The target, a DUF4286 domain-containing protein from Capnocytophaga haemolytica: MYVYNLTAVVSREVLSEWQLWLKEVYQPAVAATASIEQLFVYKVLSTAGNTTTDTTYALHHQAATAADLMAFITEVLPPYLQLLAEKFGDKVLLFGTELKLVINE

The starting design, a 75-residue minibinder: QESFEEIQRRNAQEFKQEMGSEEGVSEELLERFKQVKQAELDRLEARAEFSSDPNVRELARQKAAQVRVLLEVLQ

In silico complex, binder last:
Amino acid sequence: MYVYNLTAVVSREVLSEWQLWLKEVYQPAVAATASIEQLFVYKVLSTAGNTTTDTTYALHHQAATAADLMAFITEVLPPYLQLLAEKFGDKVLLFGTELKLVINE
Amino acid sequence: QESFEEIQRRNAQEFKQEMGSEEGVSEELLERFKQVKQAELDRLEARAEFSSDPNVRELARQKAAQVRVLLEVLQ
């Protein structure tokens, strides 16, 4: 099992718009995506130096295989990254991390 | 003892081996992945230079360094 963790650092200025876009556009789009089994959206609660007004989200996209992970990253995700850039500009910083499940008890 | 860059290079080499050995991950798919990561790197470098928030600049710089190492290994 693989996970694509998309981290979003969201400025206070666009937080409400981000939450709405996530709920109404992104989450349904990922739910309709065959390469992703589940999307879990986490708000990061505790970070060192959390004196900024930004809110950090972790979007965990679960894929069954490496091929599904790569298909998501290369075929599904880029149009949404472009929509995010057009809508939010520099008010949302995005970056991804590729993860493999190594302990499954 | 091991530097940040050395750790990132080892992690990137393990990723390359993992993806190269997985069924269904073609060289064409890996090339497209590199293109996605290059676009991510370009955005991170812009934020590291031009963001008005010093915390965003520092985070973007750290992530850019990681992505740069990954792309070097995948070349």

The site pairs a helical patch around target A66, M70 and I73 with strands bearing target Y2, L93, F95, G96 and E98. Residues belong to the binder unless marked as the target's. All structures and binding effects here are computed, not measured. Each candidate edits the working design, the best so far, which is initially the starting design.

Problem: Does the candidate with V36I, R47M and L59F at least match the working design?

Solution: No, it is predicted to fall far short. In helix 2, I36 gains packing, but M47 cannot make arginine's hydrogen bonds to the backbone of target D90 and V92. In helix 3, F59 trades target L93 for target V9. Either loss could matter.

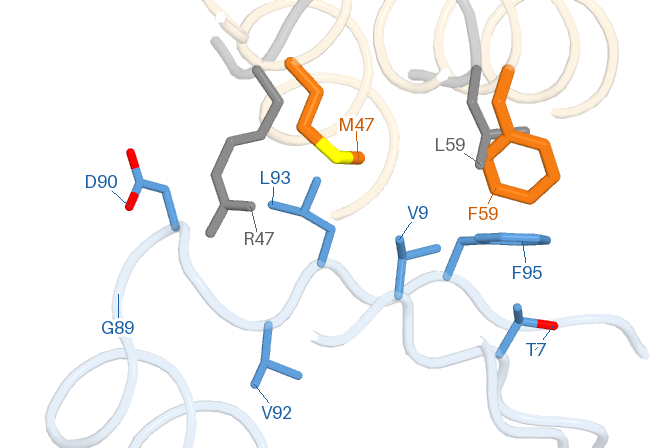
R47M and L59F near target D90, L93 and F95, with old side chains gray, new ones orange and target residues blue. Throughout, dashed lines are the polar contacts of just the one model drawn; the text follows the consensus of the predictions, so the two can differ.

Problem: What do L29R, E40R and R47Y mean for target engagement?

Solution: Little change is predicted, so the working design stays. Along helix 2, R29 adds a salt bridge to target E75, while R40 and Y47 switch their hydrogen bonding to the backbone of target L94 and G89, respectively. Gains and losses may balance.

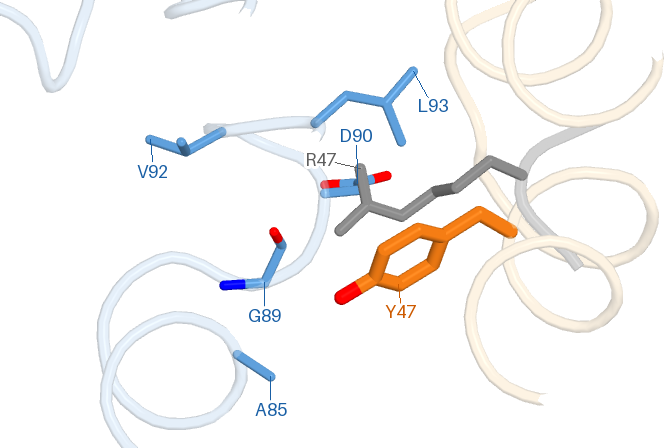
R47Y beside target G89, D90 and L93.

Problem: Do E23P and E40D weaken or strengthen binding?

Solution: Neither; predicted binding is steady, and neither edit is kept. Loop residue E23 only grazes the target to begin with. The shorter D40 loses packing against target F95 and a hydrogen bond to target G96's backbone, suggesting that these contacts are dispensable.

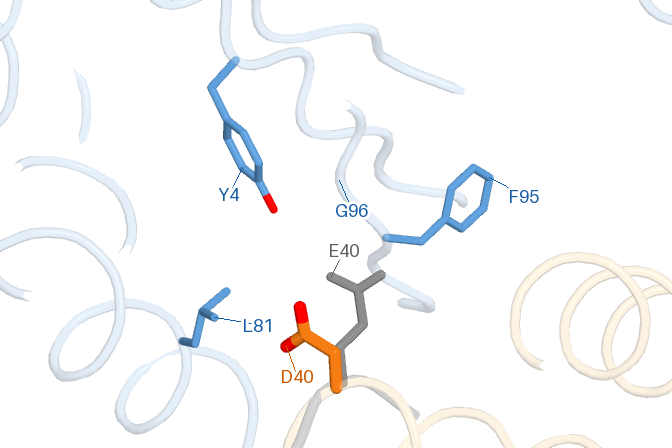
E40D near target F95 and G96.

Problem: Consider E23L, E40K and R43H. Do they raise, lower or preserve binding?

Solution: They lower predicted binding sharply. L23 and H43 find no lasting contact, and K40 bonds to the backbone of target L94 instead of target G96. K37 and R47 also lose hydrogen bonds to the target backbone, so a wider disturbance of helix 2 may be responsible.

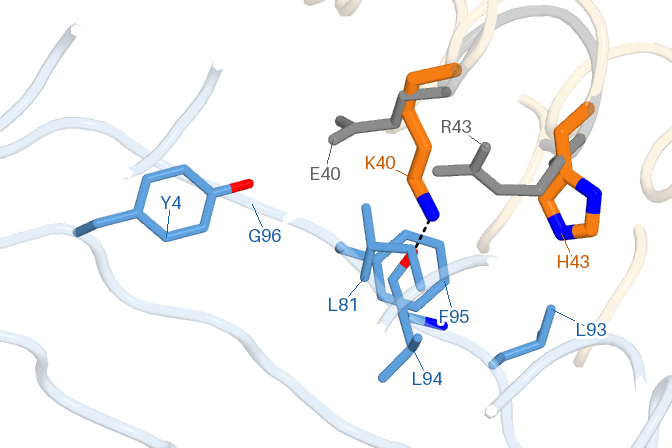
E40K and R43H near target L81, L94 and G96.

Problem: After E18D and D53P, does the binder attach better?

Solution: No, modelled attachment is about as before, and the working design stands. In helix 1, D18 keeps the salt bridge to target K100 but loses the hydrogen bond to target Y2. In a loop, P53 removes a negative charge near target D54, perhaps compensating.

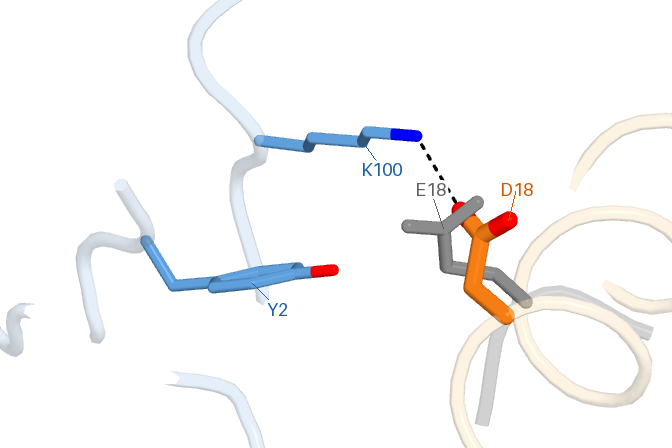
E18D beside target Y2 and K100.

Problem: Do G20K, F33L and K63R make the binder stickier?

Solution: No, it is predicted to be less sticky. F33 in helix 2 spans target M70, I73 and E98, whereas the smaller leucine reaches only the methionine. That loss plausibly outweighs R63's new hydrogen bond to target G96's backbone. Position 20 makes no lasting contact either way.

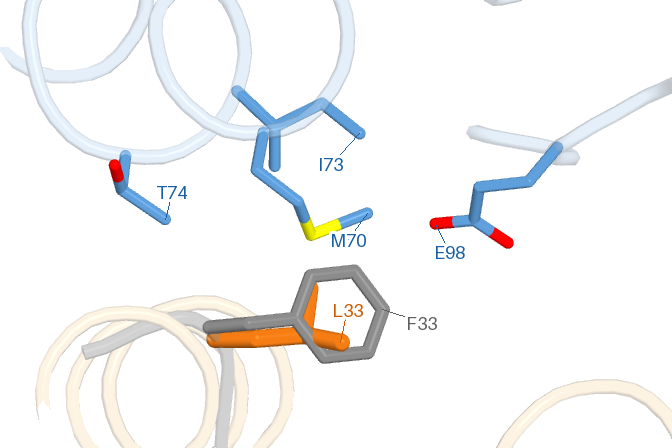
F33L near target M70, I73 and E98.

Problem: The working design sets the bar. Does the candidate with R47F, N55Y and K63R clear it?

Solution: Yes, it is predicted to surpass it, and all three edits carry forward. F47 gives up hydrogen bonding and lies against target D90, V92 and L93, a partly nonpolar patch that may suit a ring. In helix 3, Y55 rests on target T52, and R63 adds a hydrogen bond to target T97. No single edit can be credited.

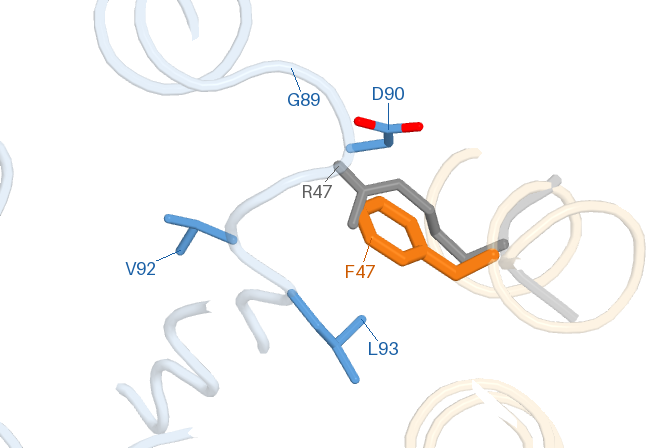
R47F beside target D90, V92 and L93.

Problem: How do E18I and L29M affect target engagement?

Solution: Stronger engagement is predicted, and both join the working design. I18 replaces polar bonds to target Y2 and K100 with packing against that tyrosine. Where L29 only brushes the target helix in the working design, M29 settles against target M70 and A71. Closer nonpolar fit may explain the joint gain.

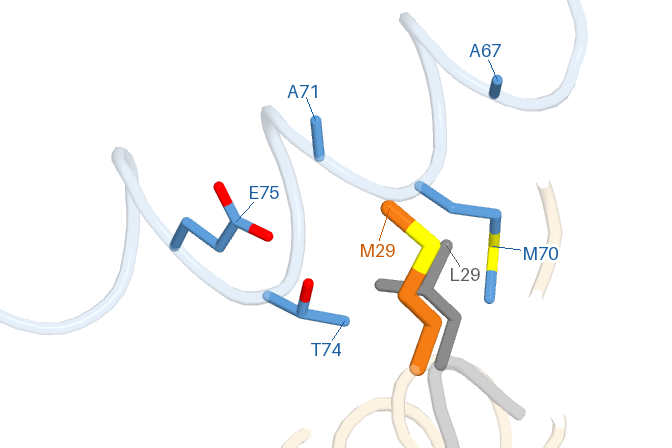
L29M beside target M70 and A71.

Problem: Do I18V and E22W strengthen or weaken binding?

Solution: They greatly weaken predicted binding. The shorter V18 loses target Y2. Loop residue W22 reaches target Y2, A66 and M70, but M19 loses the latter two and M29 loses target M70. The bulky ring may be displacing its neighbors.

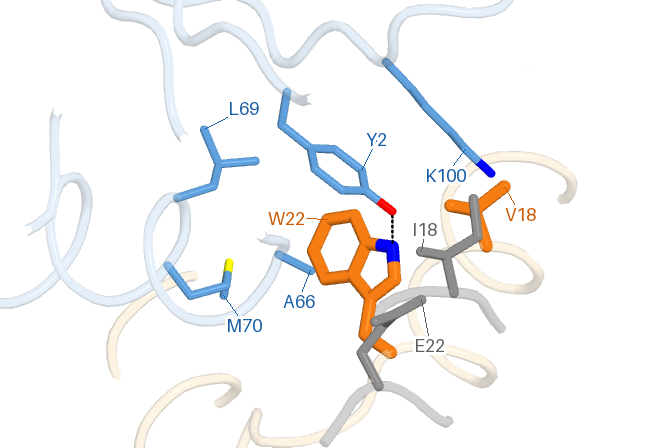
E22W and I18V near target Y2, A66 and M70.

Problem: Take M19V and K37R. Is binding raised, lowered or preserved?

Solution: Predicted binding is preserved, and the working design is unchanged. V19 retains target M70 but loses target Y2 and A66. R37, still positive, keeps the salt bridge to target E98 and the bond to target G96's backbone, though not the bond to target Y4. A new salt bridge from E14 to target K100 may compensate.

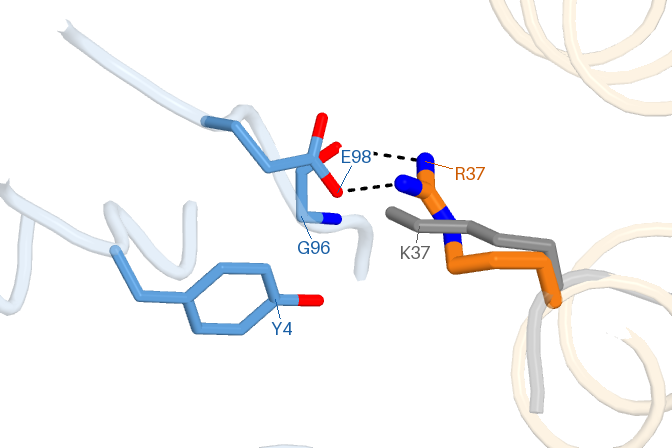
K37R near target Y4, G96 and E98.

Problem: With M29K, F47M and L59F, does the binder attach better than before?

Solution: No, it is expected to attach far less well. K29 trades packing with target A71 for a salt bridge to target E75. M47 holds only target L93, while F59 loses leucine's snug contact with target L93 and F95. Reduced packing along this strand is a plausible cause.

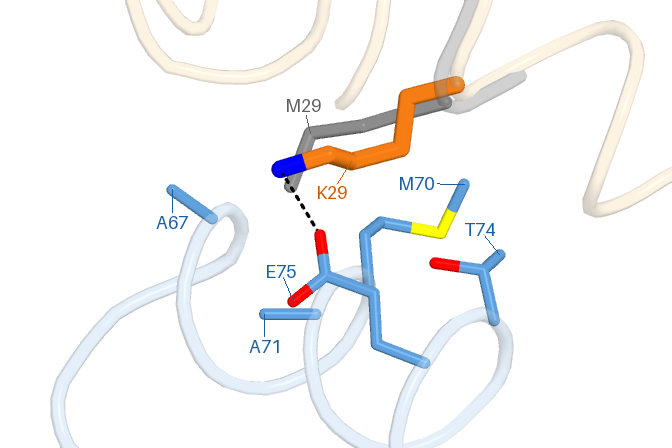
M29K near target M70, A71 and E75.

Problem: Is the binder stickier with E22L and L44F?

Solution: No, it is modelled as much less sticky. L22 adds contact with target A67, and F44 in helix 2 meets target F95 as leucine does. However, F47 loses target V92 and L59 loses target L93, suggesting that the larger ring crowds nearby packing.

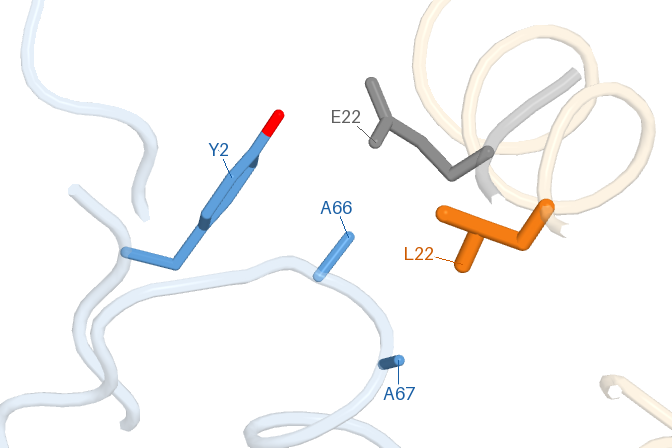
E22L beside target A66 and A67.

Problem: Is the candidate with G24R, E40K and R43A at least as good as the working design?

Solution: No, it is predicted to be far worse. Loop residue R24 gains a hydrogen bond to target T65, but K40 leaves target F95 and G96 for target L94. Alanine also removes R43's packing with target A85 and its bond to target G89's backbone. Either helix 2 edit could be costly.

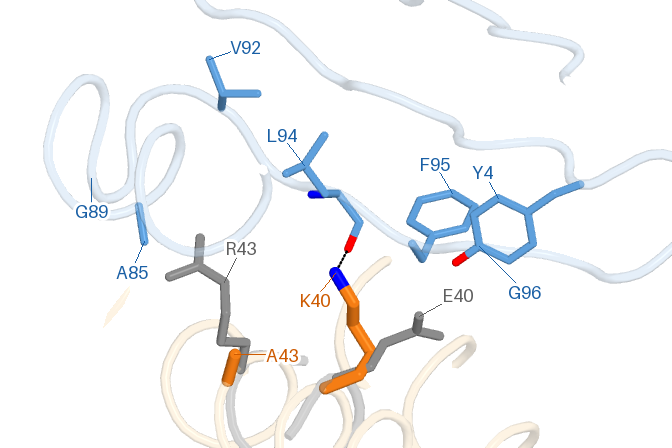
E40K and R43A near target A85, G89, L94 and G96.

Problem: What consequence do M19H and D53L have for engagement?

Solution: Much weaker engagement is predicted. H19 loses target Y2 and places a polar ring against target A66 and M70, which may suit them poorly. L53 removes the like charge near target D54 but also a hydrogen bond to target T52.

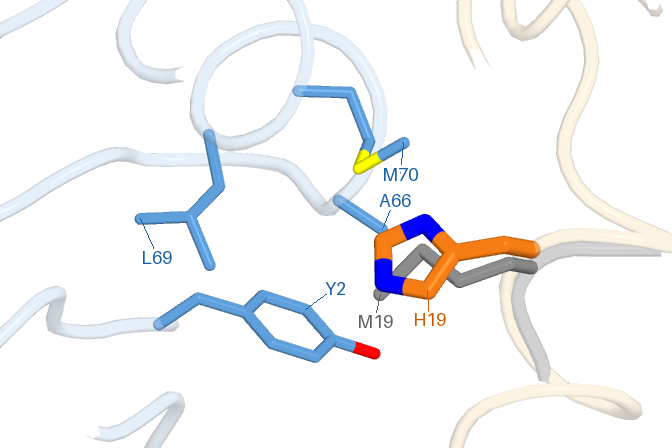
M19H near target Y2, A66 and M70.

Problem: Is binding weakened or strengthened by E40A, R43L and A60L?

Solution: Computed binding weakens. L60 in helix 3 extends its packing from target L93 to target F95, but A40 and L43 lose steady contact, including hydrogen bonds to the backbone of target G96 and G89. The extra packing apparently cannot cover those losses.

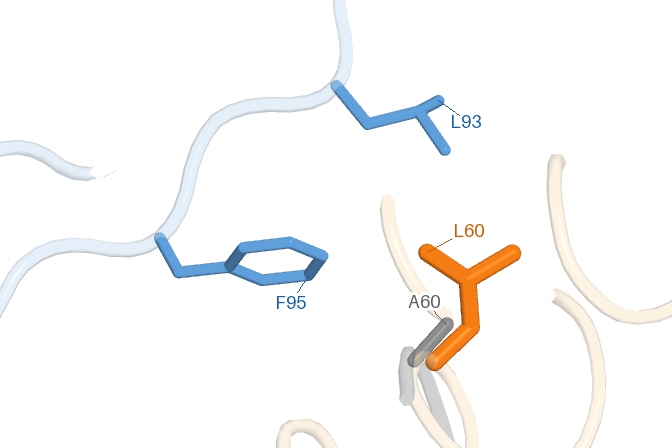
A60L beside target L93 and F95.

Problem: Consider E22D and R32Q. Do they raise, lower or preserve binding?

Solution: They preserve predicted binding and are not kept. D22 still touches target A66, and Q32 in helix 2 still touches target T74. The salt bridge to target E75 disappears, so it seems to contribute little.

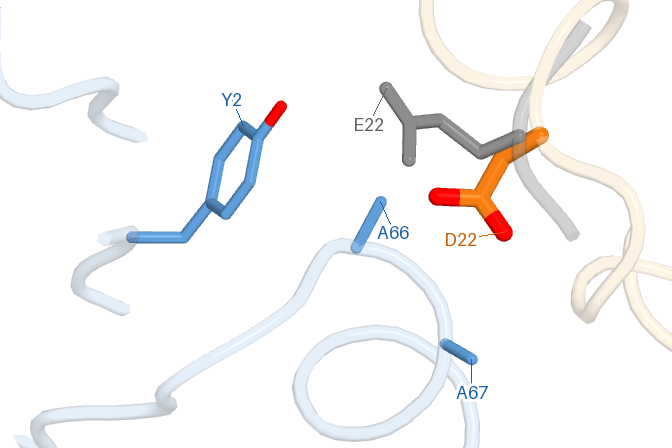
E22D beside target A66.

Problem: Do F47M and D53S help the binder attach?

Solution: No, predicted attachment is about the same, and the working design stays. M47 keeps target D90 and L93 while losing target V92, so a ring seems optional here. S53 sheds both the bond to target T52 and the like charge near target D54, effects that may cancel.

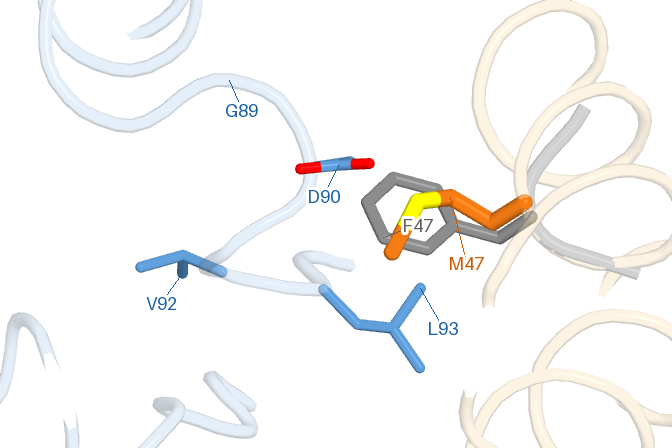
F47M near target D90, V92 and L93.

Problem: Do E49L and Y55N make the binder stickier?

Solution: No, it is predicted to be about equally sticky, and neither is kept. Position 49 in helix 2 has no lasting target contact. N55 merely skims target N50 and T52, where tyrosine packs, suggesting that this loop contact adds little.

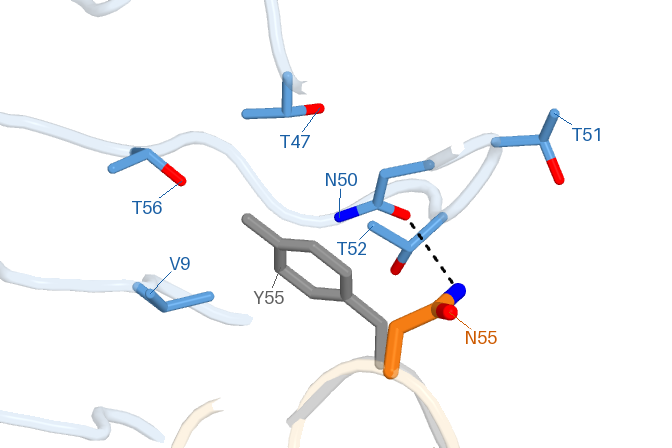
Y55N near target N50 and T52.

The best design overall carries E18I, L29M, R47F, N55Y and K63R. It is predicted to improve on the start, and its interface is modelled with confidence.

Its sequence: QESFEEIQRRNAQEFKQIMGSEEGVSEEMLERFKQVKQAELDRLEAFAEFSSDPYVRELARQRAAQVRVLLEVLQ

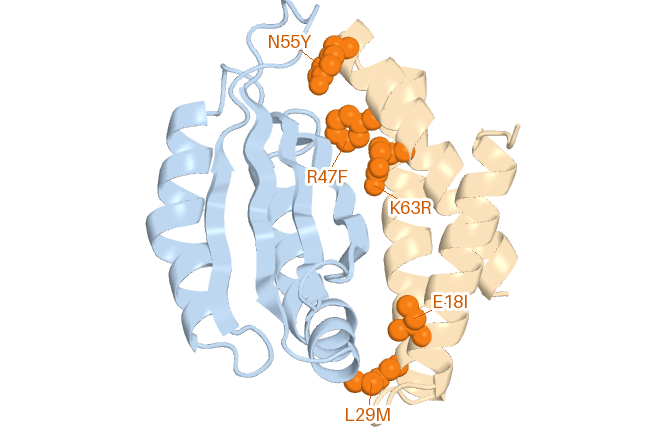
The final complex, with the target pale blue, the binder pale orange and side chains that differ from the start as orange spheres.

The predictions favor closely fitted nonpolar side chains on both parts of this site. Around target Y2 and the helix bearing target M70, that means F15, I18, M19, V25, M29 and the broad ring of F33, with valine tolerated at 19. Along the strand bearing target L93 and F95, it means L44, L59 and phenylalanine or methionine at 47. Long, positive side chains at 37, 43 and 63 supply hydrogen bonds, and position 37 also pairs with target E98. The charge at 32 and the ring at 55 appear optional.

The predictions disfavor candidates that put bulky rings at 22, 44 or 59, shrink F33, place histidine at 19, or replace E40 and R43 together, although position 40 accepts aspartate or arginine while R43 remains. Because every candidate combines edits, each of these preferences is an inference.